# Shaping a nanobody against a Marinicauda DUF1499 protein

The target is a DUF1499 domain-containing protein from Marinicauda, and the sequence used here may be just one domain of it.

Target sequence: MTDRPFPLDFSSFTPDPKPRTWLVLPSDFEADAEPDETSSWFEADPQTVLEAFIGAGLDDKRTQLVRRDGLQAELMQKSAIFGFRDYITVEAVSSGAGSQLAVYSRAMVGHWDMNVNKKRVRAWLDETVSRIGAQALGSAK

Starting nanobody (VHH, 115 residues): QVQLQESGGGLVQPGGSLRLSCAASGSISSFFSMGWYRQPPGKQREWVATIGRSGRTGYADSVKGRFAISRDNAKNTVYLQMNDLKPEDTAVYYCNAIQPGGSSWGQGTQVTVSS

In silico complex, binder last:
């Protein structure tokens, strides 16, 4: 399958079972998939948080914003030598007076990504926290 | 707290062009990203374009190929060049910036595309 669904339905999609992905979901988010990590709670509206995450991605190496619809966006990062494409889908979700993020990052080729997708998502989320400020994981306000 | 001021809106016929400007009250070199949003009549505000600190850009599908976002750090200004304008581009256009501590928004500039 060469097409990627967009927007991605984070509540019902099935992640690639190969160990080349990383999935973050908001706390108390009803989803078929089990997340690898729960999102921090951001004290800002969903649009602001989404923009901060997109900006974090755009400032990373070899990364492009490839599409966006409403509060969901998709970025692509190429590997340095062979140009393999990883895709990162993010959606900002209202959570009380603030927001949380759903993020699905995955390699399109290979079996194991050497934790590249995990490291990327953590780096971009840490940068989003630095740009916006956030409360500890698992607290919805 | 930085202030953003949009300008360059107006009335234009279909197929025409406009360039919007967003002047910042402080240095934009420290901003993490800047972007343009628009609010069509009776609709929610929607994303148009983003430029990151690295200069990389992204566009909504509805404007890709017709609009170009750019920035001039020396002038503390971000631009939106809008070409081949269509009636559905009619909206109030807002500038947005992400900086330490959150986001800033301009007050908006009206763009009307009509015969």
């Amino acid at each position: 399958m060469t097409d990627r669904p967009f927007p991605l339905d984070f509540s019902s999609f099935t992640p690639d079972p190969k160990p080349r992905t990383w999935l973050v979901l908001p706390s108390d988010f009803e989803a078929d998939a089990e997340p690898d990590e729960t999102s921090s709670w951001f004290e800002a509206d969903p649009q602001t948080v989404l923009e901060a995450f997109i900006g974090a991605g755009l400032d990373d190496k070899r990364t492009q914003l490839v599409r966006r619809d409403g509060l969901q966006a998709e970025l692509m990062q190429k590997s340095a030598i062979f140009g393999f494409r990883d895709y990162i889908t993010v959606e900002a979700v209202s959570s009380g007076a603030g927001s949380q993020l759903a993020v699905y990052s995955r390699a399109m080729v290979g079996h194991w990504d050497m934790n590249v997708n995990k490291k990327r998502v953590r780096a971009w989320l840490d940068e989003t926290v630095s740009r916006i400020g956030a409360q500890a994981l698992g607290s919805a306000k | 707290q930085v202030q953003l001021q949009e300008s360059g809106g107006g009335l234009v016929q279909p197929g025409g062009s406009l360039r919007l400007s967003c002047a910042a009250s402080g240095s934009i070199s420290s901003f993490f990203s800047m972007g343009w949003y628009r609010q069509p009549p009776g609709k929610q505000r929607e994303w148009v374009a983003t430029i990151g600190r690295s200069g990389r850009t992204g566009y909504a599908d509805s404007v890709k190929g017709r609009f170009a976002i750019s920035r001039d750090n020396a002038k503390n200004t971000v631009y939106l060049q809008m070409n081949d304008l269509k009636p559905e581009d009619t909206a109030v256009y807002y500038c947005n910036a992400i900086q330490p501590g959150g986001s800033s928004w301009g007050q908006g500039t009206q763009v009307t595309v009509s015969s």

The site centres on a target helix bearing Gln47, Thr48, Glu51, Ala52, Gly55, Leu58 and Asp59. A loop leads from it into a strand running from Thr63 to Arg68, while another helix supplies Glu127 and Arg131. Numbering is sequential along each chain, with no antibody scheme applied.

All structures and changes in binding here come from computer prediction, with nothing measured at the bench. Each mutant is compared with the template, meaning the best design so far.

## 1. S54N

The binder's Ser54, in CDR2, hydrogen-bonds to the backbone of target Leu58, and its own backbone bonds to Asp59. What happens with asparagine, also polar but larger?

Predicted affinity decreases sharply, and the swap is dropped. The mutant cannot be placed reliably on the target, so its contacts are unknown. Perhaps only a short side chain fits this close to the target's backbone.

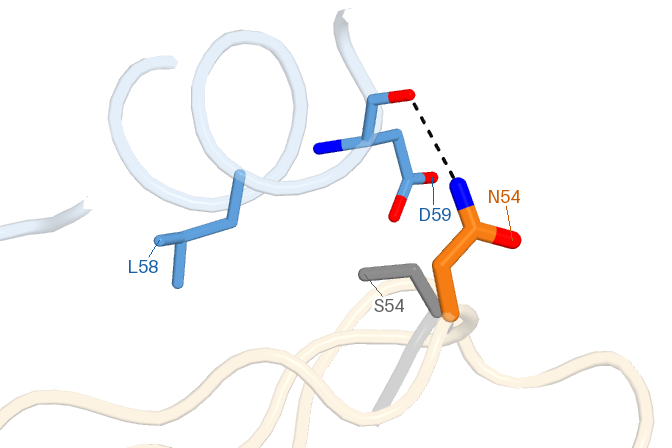
S54N beside target Leu58 and Asp59, with the old side chain gray, the new one orange and target residues blue. Here and below, any dashes link polar atoms that lie close in one sampled model; the description keeps to bonds found in a majority of the models.

## 2. R56S

Nearby in CDR2, the binder's Arg56 hydrogen-bonds to the backbone of target Leu58 and Asp60. How does a small hydroxyl side chain compare?

The mutant underperforms in silico, so arginine stays. No dependable binding arrangement emerges, but serine may simply be too short to reach those backbone groups.

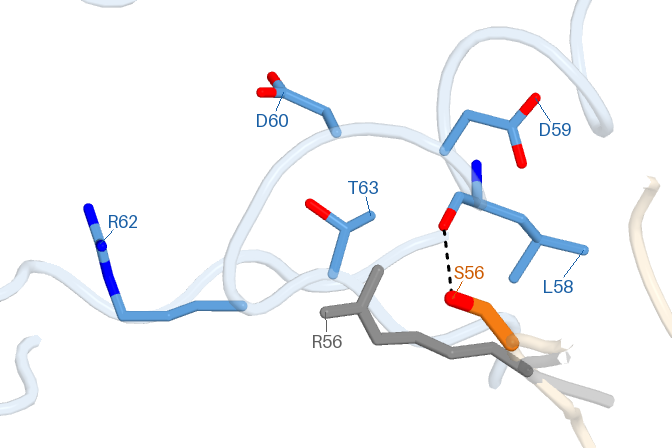
R56S with target Leu58, Asp59, Asp60, Arg62 and Thr63.

## 3. S103L

In CDR3, the binder's Ser103 rests against target Thr48 and hydrogen-bonds to it. What comes of trading that hydroxyl for leucine's hydrocarbon?

Computed binding goes up, and this mutant becomes the template. Leu103 lies across target Gln47, Thr48 and Glu51. Elsewhere, binder Trp47 gains packing with target Arg67 and binder Thr50 with Leu65, while binder Tyr37 loses its packing with Gln47 and Glu51. Polar side chains have carbon stems too, and covering them probably outweighs the lost hydrogen bond.

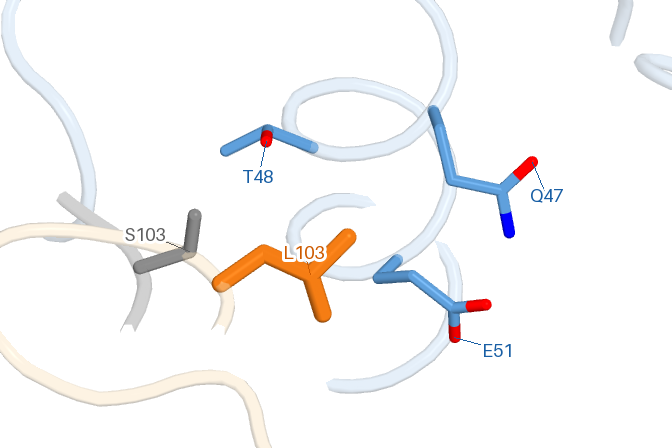
S103L with target Gln47, Thr48 and Glu51.

## 4. I98L

The binder's Ile98, also in CDR3, sits against target Glu51 and Ala52. Does it matter if the same atoms branch differently, as in leucine?

The mutant ranks higher, and the swap is carried forward. Leu98 touches the same two residues, so the contacts do not explain the gain. Branching farther from the backbone may suit the helix surface better.

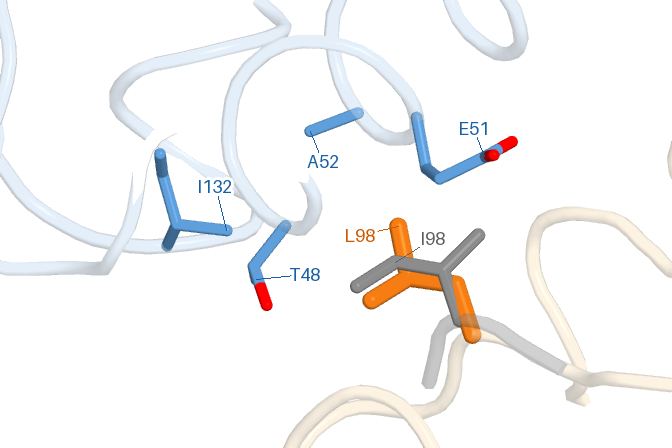
I98L with target Thr48, Glu51, Ala52 and Ile132.

## 5. T50Y

In the template, the binder's Thr50 in CDR2 leans on target Leu65. What does tyrosine's ring do here?

The swap is computed to be strongly unfavorable and is discarded. The prediction settles on no trustworthy complex. A plausible reading is that the ring needs more room than the interface offers.

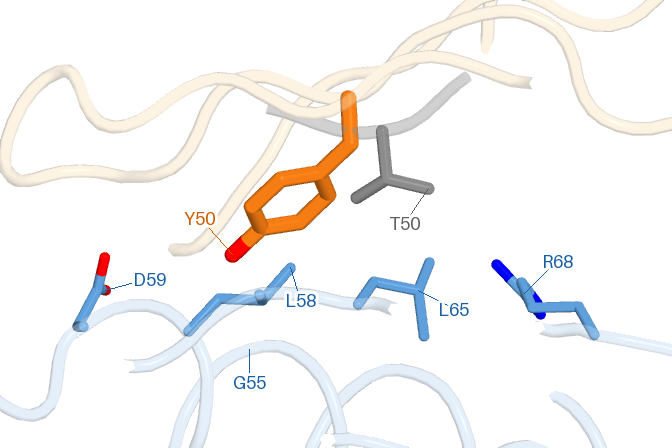
T50Y with target Gly55, Leu58, Asp59, Leu65 and Arg68.

## 6. F32D

The binder's Phe32, in CDR1, lies against target Arg131. How does a negatively charged aspartate compare with the ring?

Computed binding goes down steeply, and phenylalanine is retained. Yet Asp32 still touches Arg131 and even forms a salt bridge with it. An aromatic face can pair well with arginine's flat, charged end, and the bridge probably cannot repay both the lost ring and the cost of pulling a carboxylate from water.

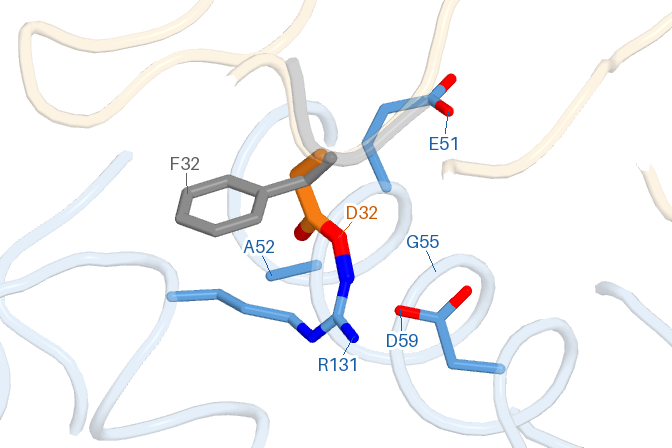
F32D with target Glu51, Ala52, Gly55, Asp59 and Arg131.

## 7. L98Y

The binder's Leu98 covers target Glu51 and Ala52. What if it grows into tyrosine?

The mutant ranks far lower, leaving the template unchanged. Its position on the target is too uncertain to inspect. The long, rigid side chain may not fit where leucine meets the helix.

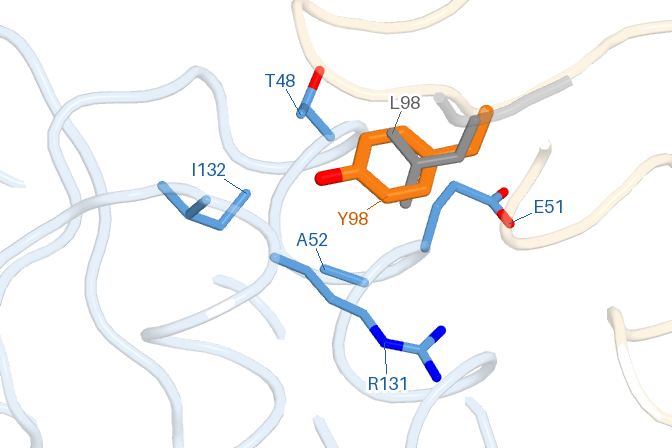
L98Y with target Thr48, Glu51, Ala52, Arg131 and Ile132.

## 8. L98S

And what if the same leucine, over target Glu51 and Ala52, shrinks to serine?

Predicted affinity again decreases greatly, so leucine remains. Ser98 only grazes those residues. Binder Thr57 gains a backbone-to-backbone hydrogen bond with target Leu65, while binder Arg53 loses its backbone bond to Asp59. Taken together, the variants at position 98 suggest a space suited to a medium-sized hydrophobic group.

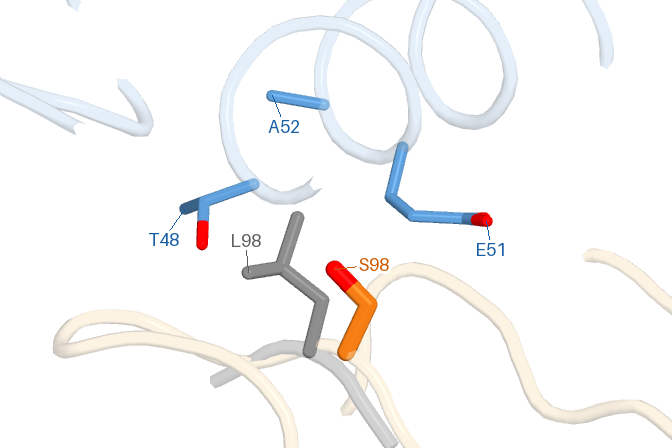
L98S with target Thr48, Glu51 and Ala52.

## 9. R53L

The binder's Arg53, in CDR2, makes a salt bridge and a backbone hydrogen bond with target Asp59, while lying near the similarly charged Arg131. What is the net effect of an uncharged leucine?

The mutant underperforms badly in silico and is set aside. The backbone bond survives, but the salt bridge and the close approach of like charges both disappear. A positive side chain near Asp59 seems worth more than relief from that repulsion.

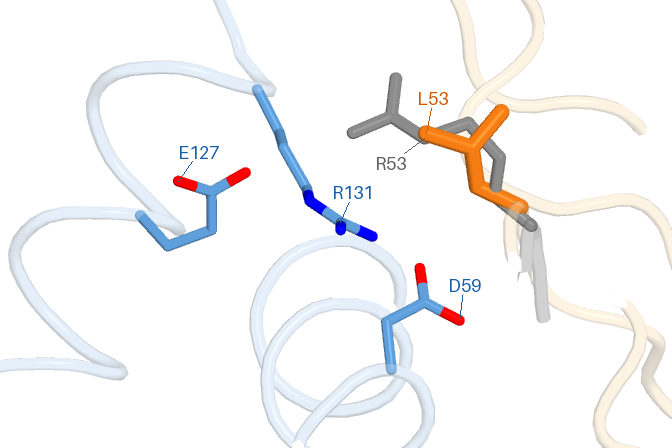
R53L with target Asp59, Glu127 and Arg131.

## 10. S33V

The binder's Ser33, in CDR1, makes only glancing contact with target Glu51. How does valine fare?

Predicted affinity increases, and Val33 joins the template. It packs against target Glu51 and Gly55, and binder Thr57 gains a backbone-to-backbone hydrogen bond with target Leu65. Glycine leaves a hollow on a helix surface, which valine's compact branch likely helps fill.

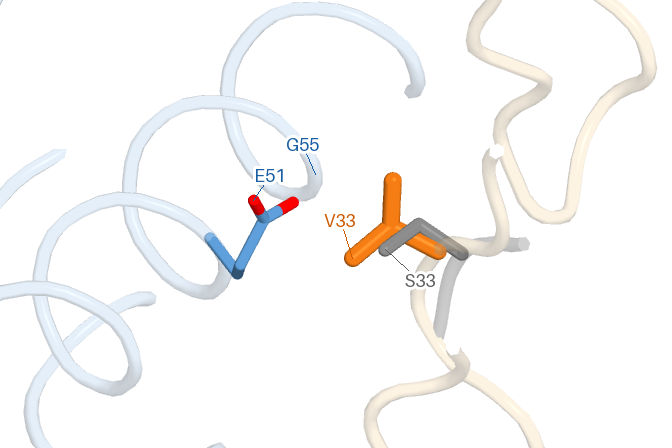
S33V with target Glu51 and Gly55.

## 11. R56N and Q99G

The binder's Arg56 bonds to the backbone of target Leu58 and Asp60 and touches Leu58, Lys61 and Thr63. Its Gln99, in CDR3, has no lasting target contact. What happens when they become asparagine and glycine together?

The double mutant outperforms the template in silico and replaces it. Asn56 keeps both backbone bonds and adds one to the backbone of Thr63, still packing on Leu58 and Thr63 but no longer on Lys61. Gly99 has no consistent contact either, and binder Ser54 loses a hydrogen bond to Asp59.

An amide can both donate and accept hydrogen bonds, which may suit this exposed backbone. Glycine could also alter how CDR3 bends, so neither swap can be credited alone.

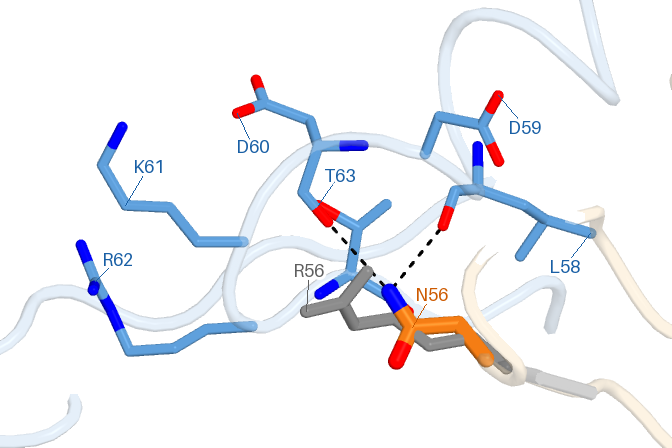
R56N with target Leu58, Asp59, Asp60, Lys61, Arg62 and Thr63.

## 12. L103F

The binder's Leu103 now rests on target Gln47 and Glu51. What difference does an aromatic ring make?

Predicted affinity is essentially unchanged, so the template keeps leucine. Phe103 covers the same pair, and binder Leu98 picks up contact with target Gln135. This position appears to welcome hydrophobic cover without demanding one exact shape.

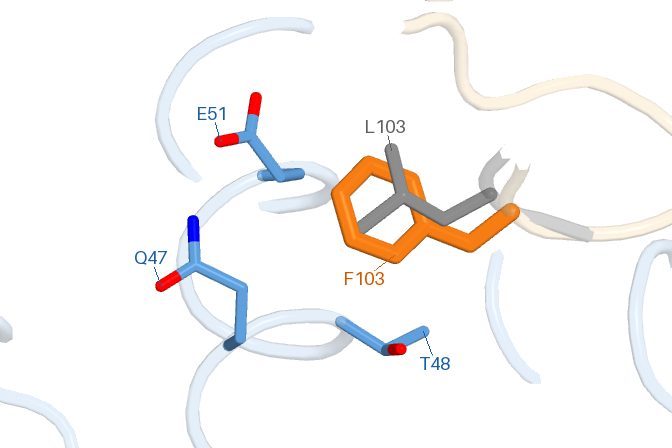
L103F with target Gln47, Thr48 and Glu51.

## 13. F32Y

Back at the binder's Phe32, lying on target Arg131, what does adding a hydroxyl to the ring do?

The mutant ranks about level and is not adopted. Tyr32 packs on Arg131 as before, consistent with the ring providing the useful contact and the hydroxyl adding little.

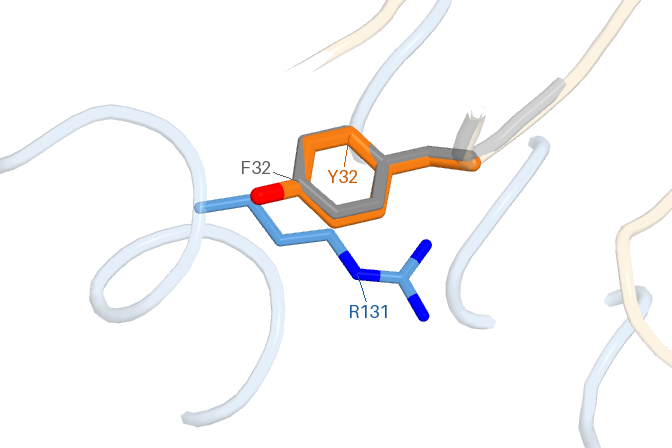
F32Y with target Arg131.

## 14. I51Y

The binder's Ile51, in CDR2, only brushes target Leu58. How does the interface respond to tyrosine?

Computed binding holds roughly steady, and isoleucine stays. Tyr51 makes no persistent target contact, although binder Tyr37 gains packing with target Arg68. This side chain probably lies mostly outside the interface.

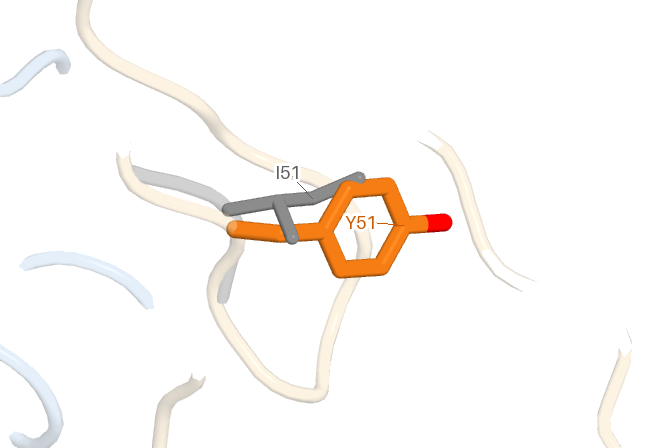
I51Y, with no target residue close enough to be drawn.

## 15. N56L and T57E

The binder's Asn56 bonds to the backbone of target Leu58, Asp60 and Thr63, and packs on Leu58 and Thr63. Next to it, Thr57 pairs backbone to backbone with target Leu65. What follows from placing leucine at 56 and glutamate at 57?

The pair is computed to be unfavorable, and neither swap is kept. Leu56 retains the packing but none of the hydrogen bonds, Glu57 preserves the backbone pairing, and binder Arg53 loses its backbone bond to Asp59. The missing polar contacts at 56 are a likely cause, though the new negative charge could also contribute.

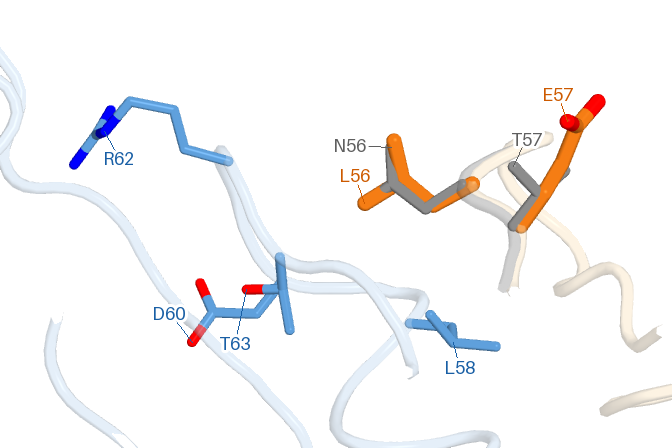
N56L and T57E with target Leu58, Asp60, Arg62 and Thr63.

## 16. R53K

The binder's Arg53 holds target Asp59 through a salt bridge and a backbone bond, with target Arg131 close by. How does lysine compare?

The swap is computed to be about neutral, and arginine remains. Lys53 keeps the backbone bond but shows neither the salt bridge nor the close approach to Arg131. Leucine has the same contacts and fares far worse, so contacts alone cannot explain the difference. A flexible, positive side chain near Asp59 may be enough without a fixed bridge.

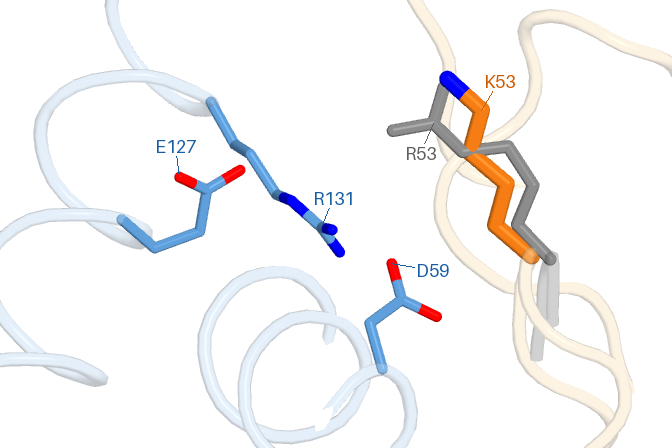
R53K with target Asp59, Glu127 and Arg131.

## 17. F32K

What happens if the binder's Phe32, against target Arg131, becomes lysine?

The mutant ranks lower, and the template stands. Lys32 still packs on Arg131 but brings a like charge close to it, while binder Arg53 exchanges its backbone bond to Asp59 for packing. Repulsion may contribute, but aspartate is also unfavorable here, making loss of the ring the likelier common cause.

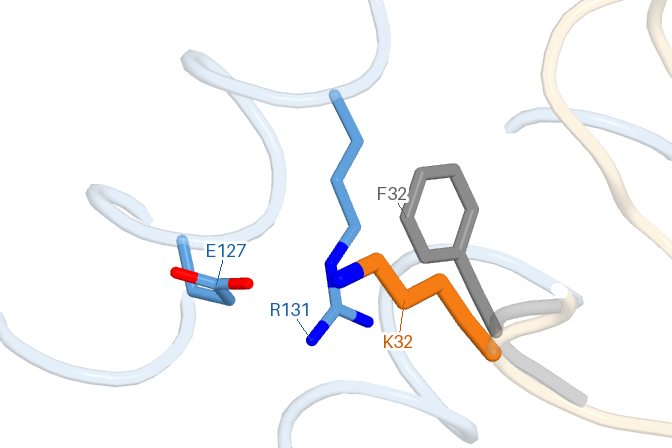
F32K with target Glu127 and Arg131.

## The resulting design

The best design overall is the mutant from step 11, carrying S33V, R56N, I98L, Q99G and S103L. It ranks far higher than the starting nanobody, and its interface is predicted with confidence.

Final sequence: QVQLQESGGGLVQPGGSLRLSCAASGSISSFFVMGWYRQPPGKQREWVATIGRSGNTGYADSVKGRFAISRDNAKNTVYLQMNDLKPEDTAVYYCNALGPGGLSWGQGTQVTVSS

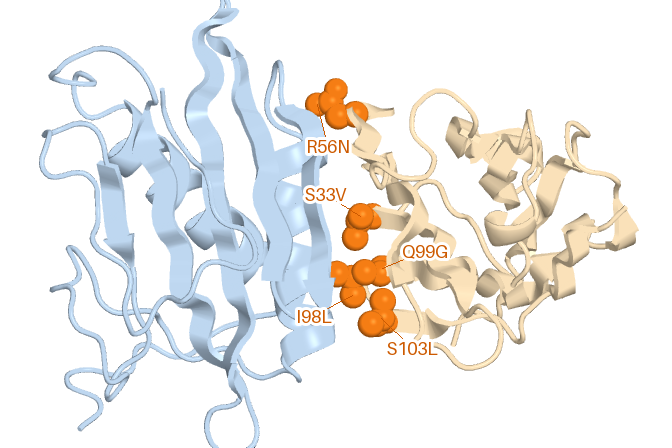
The whole final complex, with the target pale blue, the binder pale orange and side chains that differ from the start as orange spheres.

## What this target wants from a binder

Along the target helix from Gln47 to Gly55, the predictions favor hydrophobic cover of suitable size: valine at binder position 33, leucine at 98, and leucine or phenylalanine at 103. Against target Arg131, they favor phenylalanine or tyrosine at binder position 32.

Around target Leu58, Asp59 and Asp60, they favor polar partners from CDR2: arginine or lysine at 53, a small serine at 54, and a side chain at 56 that can bond to the backbone. Asparagine serves there in the best design, though it is tested only alongside Gly99.

On the target strand, binder Thr50 packs on Leu65 and Thr57 pairs with its backbone. The binder's framework adds Trp47, spanning target Leu65 to Arg68, and Tyr37, bonding to Glu51 and Arg68; neither is varied here.

The predictions argue against tyrosine at binder positions 50 or 98, serine at 56 or 98, asparagine at 54, leucine at 53, and the combination of Leu56 with Glu57. They also disfavor replacing the ring at 32 with either charge, even one that makes a salt bridge.